Engineer: The target is a peptidase A2 domain-containing protein: MRFPYQRDRSSLFGEIYRPVVEFEVHVNGGWIPIVAILDSGADITLLPKSFLDAFGFEPRKEEVKEVRGIGEGRIPVVIKTIRLRLCGVELDAKVAIALVEDVPYLLGREDIFDKFKILFFQARKEVVITPL

The starting nanobody, numbered sequentially along its chain, is: QVQLVESGGGMVQPGGSLRLSCAASGFKFRFYPMSWVRRAPGKGPEWVSSITGVINATLYADSVKGRFTISRDNAKNTLYLQMNSLKPEDTALYYCAKASLGSPHDLTDWGQGTQVTVSS

Analyst: The structures and binding effects discussed here are computed predictions, not experimental measurements.

Engineer: What does S100T in the binder's CDR3 do?

Analyst: Predicted binding is essentially unchanged, so S100 stays. Both serine and threonine hydrogen-bond to target D8. Threonine, with its extra methyl group, also rests against that aspartate, to no evident benefit.

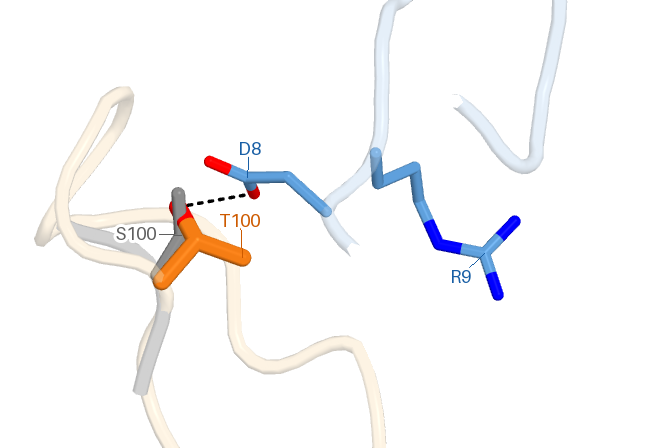
S100T beside target D8 and R9, with the old side chain in gray, the new one in orange and target residues in blue. In every panel, a dashed line is a polar contact in that particular model; the text follows the consensus of the predictions, so the two can differ.

Engineer: And L101T, next door?

Analyst: This variant is predicted to bind about as well, and leucine stays. Threonine keeps the contact with target I37 and the backbone hydrogen bond with Y105, but gives up packing against V20, V35 and Y105 and a backbone bond to D8. New hydrogen bonds, from binder Y32 to target E22 and binder K98 to target Q6, may compensate.

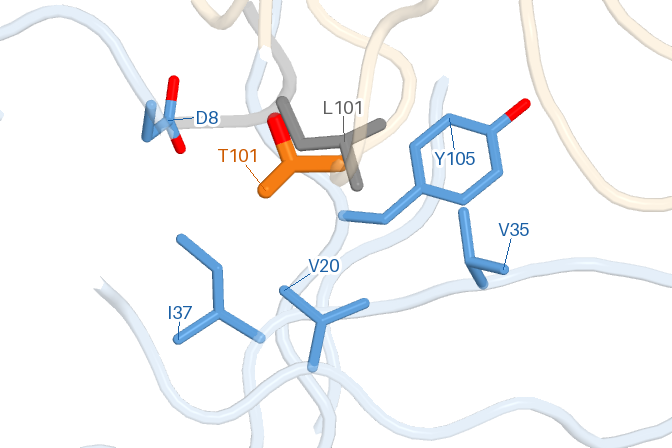
L101T with target D8, V20, V35, I37 and Y105.

Engineer: What about G102L?

Analyst: Predicted binding is greatly improved, making this the best design so far. Glycine only grazes the target, whereas leucine lies against target R18, I37 and P104, probably covering surface that was left open. Binder Y32 also gains a hydrogen bond to target Q6, and binder K98 forms a salt bridge with target D8, which loses its bond to binder S100.

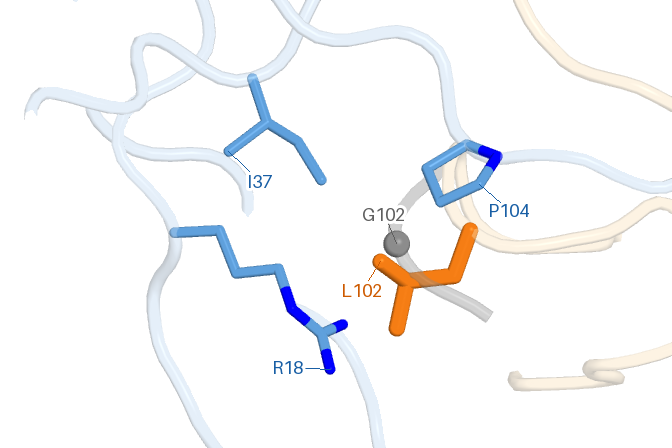
G102L with target R18, I37 and P104.

Engineer: With L102 in place, how does the binder mutation P104R fare?

Analyst: It is predicted to bind much worse and is dropped. Arginine makes a backbone hydrogen bond to target D102 but loses proline's packing there, and it forms no salt bridge despite the opposite charges. Binder Y32 also stops packing against target Q6. The lost packing may outweigh the new bond.

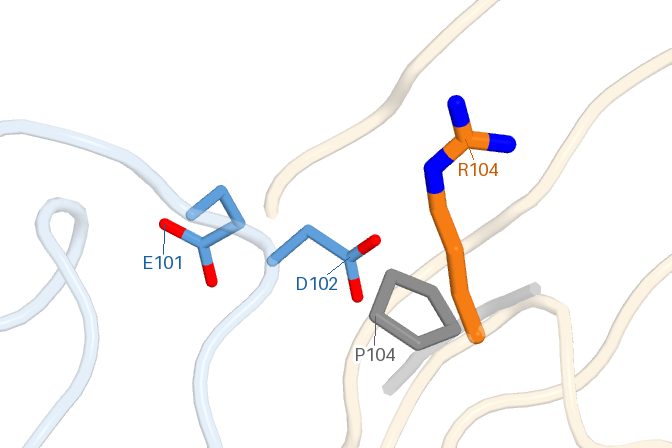
P104R near target E101 and D102.

Engineer: What happens with L101I?

Analyst: The predicted effect is strongly negative, so leucine remains. In the best design so far, it touches target V20, V35, A36, I37 and Y105. Isoleucine reaches only V35 and I37 and loses the backbone bond with Y105, while binder K98 loses its salt bridge. Branching closer to the backbone may fit poorly in this version of the loop.

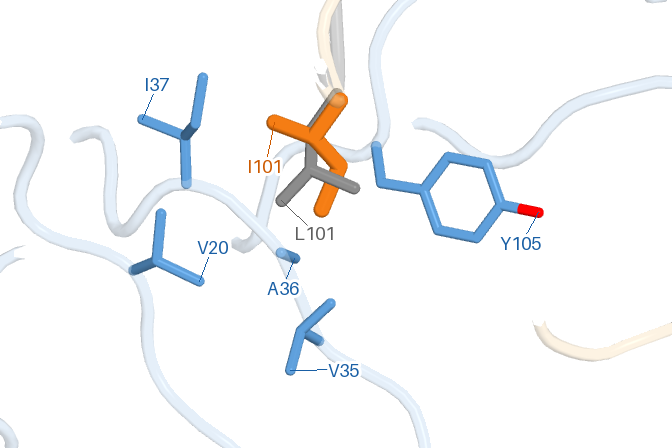
L101I among target V20, V35, A36, I37 and Y105.

Engineer: And the opposite swap in CDR2, I55L?

Analyst: Predicted binding is improved, and this becomes the best design so far. Both isomers lie against S50 and F51 on a target helix, but leucine also reaches A54. Its shape seems to suit this largely nonpolar patch, even though binder L101 loses its packing against target Y105.

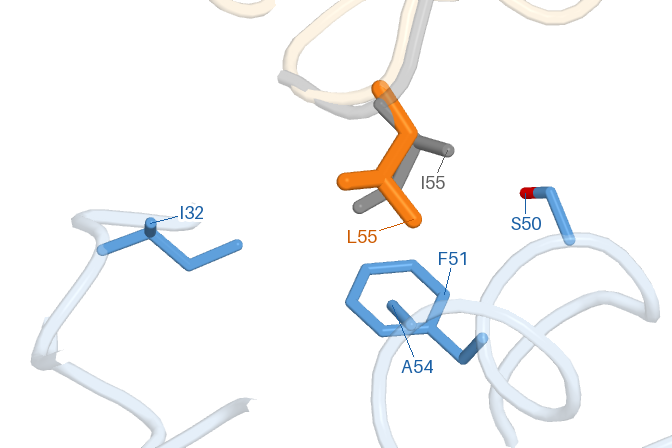
I55L with target I32, S50, F51 and A54.

Engineer: How about A57G in the same loop?

Analyst: That variant is predicted to bind worse, so alanine is kept. Its methyl group sits against target E101, which glycine hardly reaches. Binder T52 and L59 pick up contacts with E101, but these apparently do not offset the missing methyl or the added backbone flexibility.

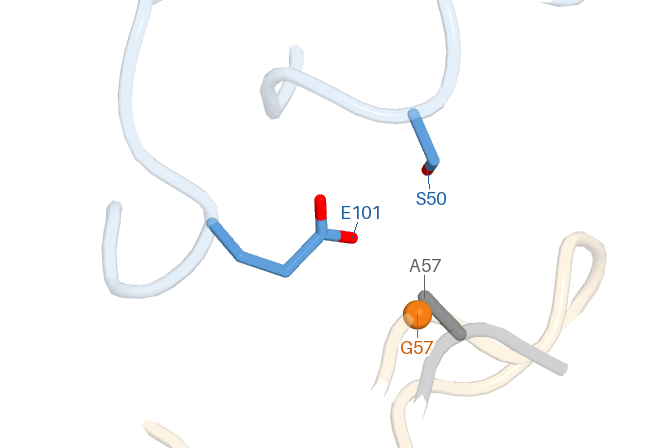
A57G near target S50 and E101.

Engineer: Back in the binder's CDR3, what does P104I do?

Analyst: The predicted effect is positive, and I104 joins L102 and L55 in the best design so far. Isoleucine preserves proline's packing against target D102 and adds a backbone hydrogen bond to it. Arginine makes the bond without the packing, so having both may matter. Elsewhere, binder L59 meets target E101, and binder L101 settles back against target Y105.

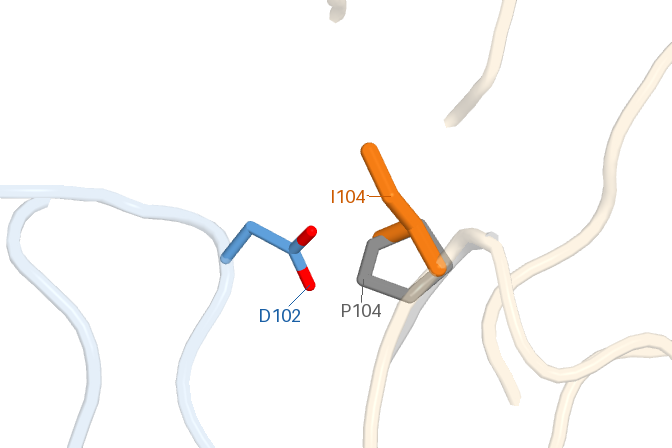
P104I beside target D102.

Engineer: What does Y32F in CDR1 change?

Analyst: Predicted binding is about the same, and tyrosine stays. Phenylalanine still leans on target Q6 but lacks the hydroxyl and loses the hydrogen bond, suggesting that this bond contributes little.

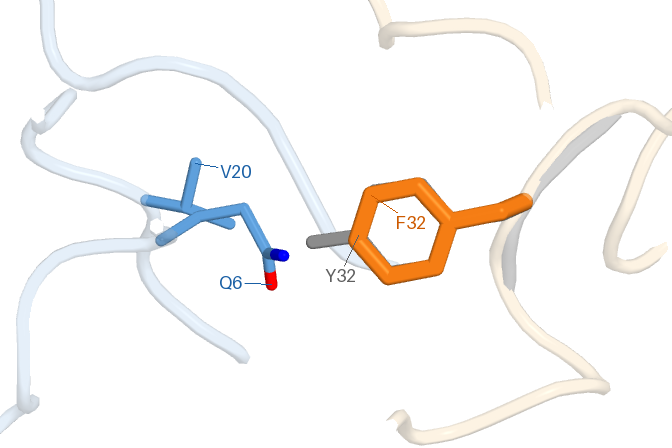
Y32F with target Q6 and V20.

Engineer: How does L101Y compare?

Analyst: Predicted binding is sharply reduced, and the mutation is set aside. Tyrosine keeps the backbone bond with target Y105 and reaches Q6, but no longer packs against A36 or Y105. Target D8 loses its salt bridge with binder K98 and has the like-charged binder D106 nearby. The larger ring may displace the loop, at a cost that a new salt bridge from binder D109 to target R7 does not repay.

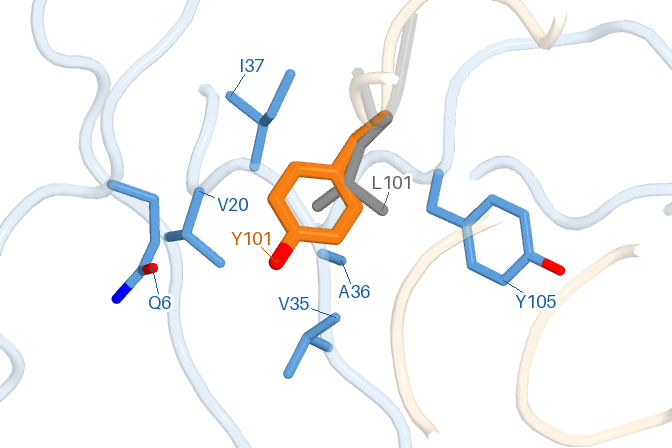
L101Y among target Q6, V20, V35, A36, I37 and Y105.

Engineer: And S100H?

Analyst: It is predicted to bind far worse, so serine remains. Serine now only brushes target D8 and R18, while histidine packs against and hydrogen-bonds to both. However, binder K98 loses its salt bridge, and binder Y32 and L101 lose packing against target Q6 and Y105, respectively. Histidine's local gains seem to come at its neighbours' expense.

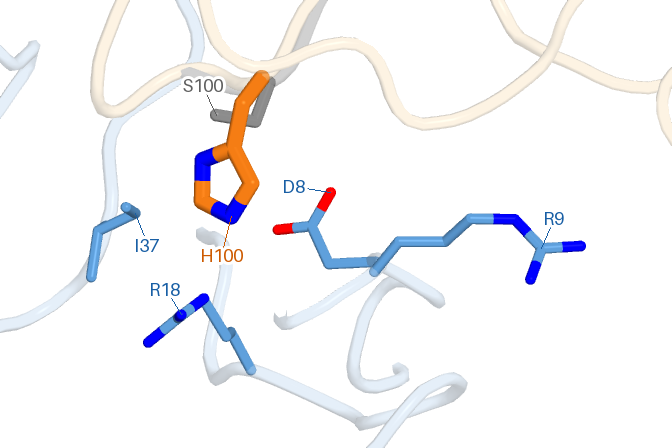
S100H with target D8, R9, R18 and I37.

Engineer: What is the effect of L101F?

Analyst: The predicted effect is strongly negative, and leucine is retained. Phenylalanine touches target V20, V35 and I37 but loses A36 and Y105, including the backbone bond. As with tyrosine, target D8 loses binder K98 and sits close to binder D106. An aromatic ring appears too bulky here, with or without a hydroxyl.

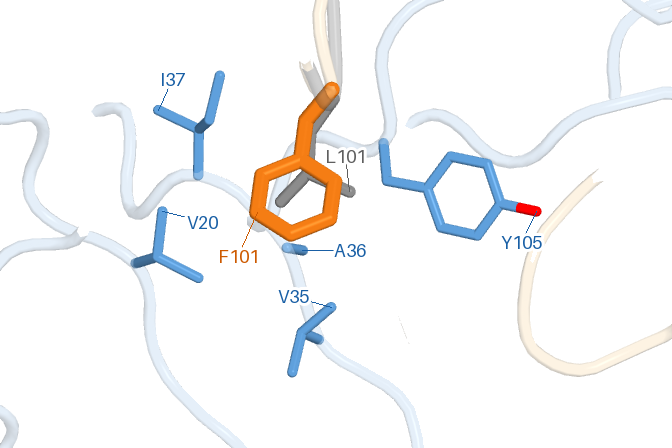
L101F among target V20, V35, A36, I37 and Y105.

Engineer: What about R30I in CDR1?

Analyst: Predicted binding is effectively unchanged, so arginine stays. It rests on target P33, whereas isoleucine makes no lasting contact with the target. That contact therefore looks dispensable.

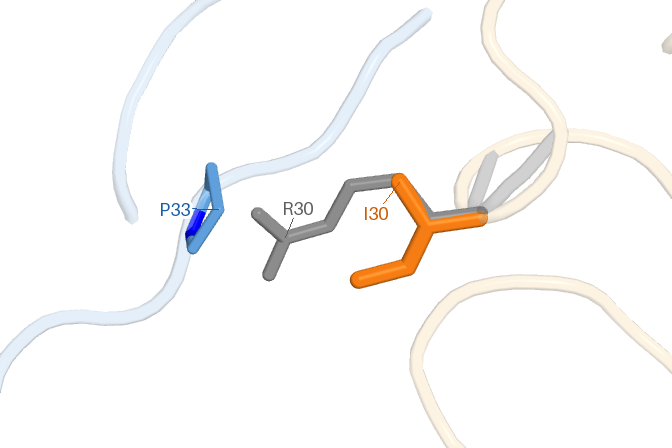
R30I near target P33.

Engineer: And V54M in CDR2?

Analyst: The predicted effect is neutral, and valine is kept. Methionine trades valine's contact with target I34 for one with P33, plausibly an even exchange of nonpolar surface.

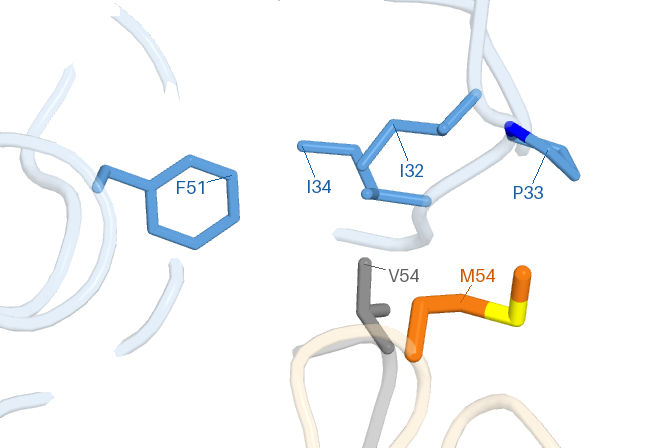
V54M with target I32, P33, I34 and F51.

Engineer: How does S103T in CDR3 fare?

Analyst: It is predicted to bind much the same and is not carried forward. Serine and threonine each offer a hydroxyl and each hydrogen-bond to target D102. The added methyl finds no new contact.

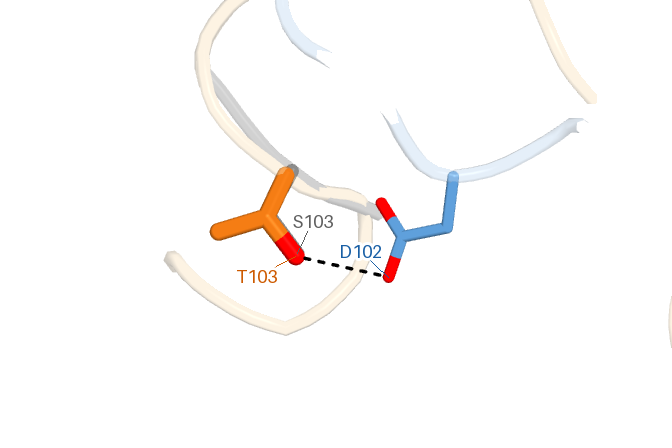
S103T beside target D102.

Engineer: What happens with F31L in CDR1?

Analyst: Predicted binding is reduced, so phenylalanine stays. Its ring spans target E22, P33, I34 and V35, while leucine misses I34. Binder V54 also shifts off target I34, and binder Y32 leaves target Q6 for V35. The broad ring probably covers this strand surface better and helps position its neighbours.

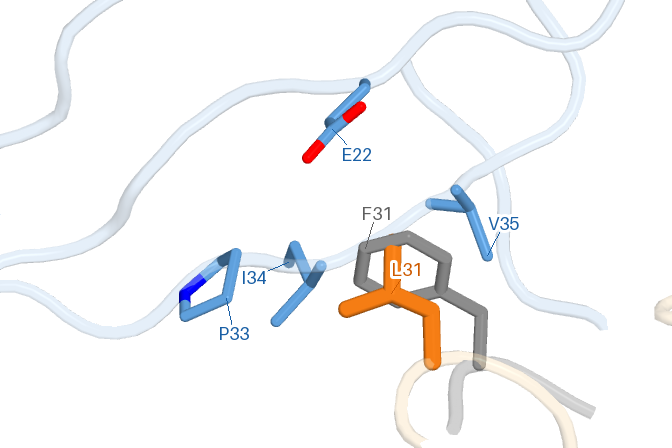
F31L with target E22, P33, I34 and V35.

Engineer: Which design is best overall?

Analyst: The one carrying I55L, G102L and P104I, which is predicted to bind far better than the start and has a confidently modelled interface: QVQLVESGGGMVQPGGSLRLSCAASGFKFRFYPMSWVRRAPGKGPEWVSSITGVLNATLYADSVKGRFTISRDNAKNTLYLQMNSLKPEDTALYYCAKASLLSIHDLTDWGQGTQVTVSS

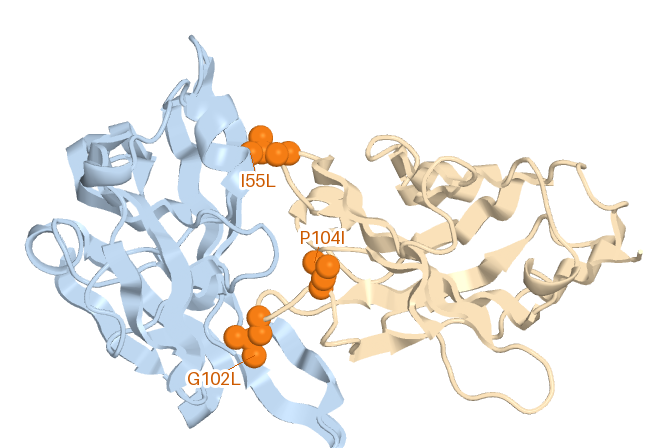
The final complex, with the target in pale blue, the binder in pale orange and the side chains changed by I55L, G102L and P104I as orange spheres.

Engineer: What does this target want from a binder?

Analyst: The predictions favor nonpolar side chains of the appropriate shape. In CDR3, that means leucine at 101 against target V20, V35, A36, I37 and Y105, leucine at 102 against target I37, and isoleucine at 104 against target D102. In the other loops, they favor leucine at 55 on the target helix, phenylalanine at 31 across the strands, and alanine over glycine at 57.

They also favor a small residue at binder position 100 and an intact salt bridge from binder K98 to target D8. Several of the poorest variants lose that bridge, although none isolates its contribution. Binder positions 30, 32, 54 and 103 tolerate the substitutions tried.

The binder residues to avoid are histidine at 100, arginine at 104, and isoleucine, phenylalanine or tyrosine at 101. Threonine at 101 is tolerated in the starting design but is untested alongside L102. Extra hydrogen bonds alone do not ensure better predicted binding, especially when surrounding packing is lost.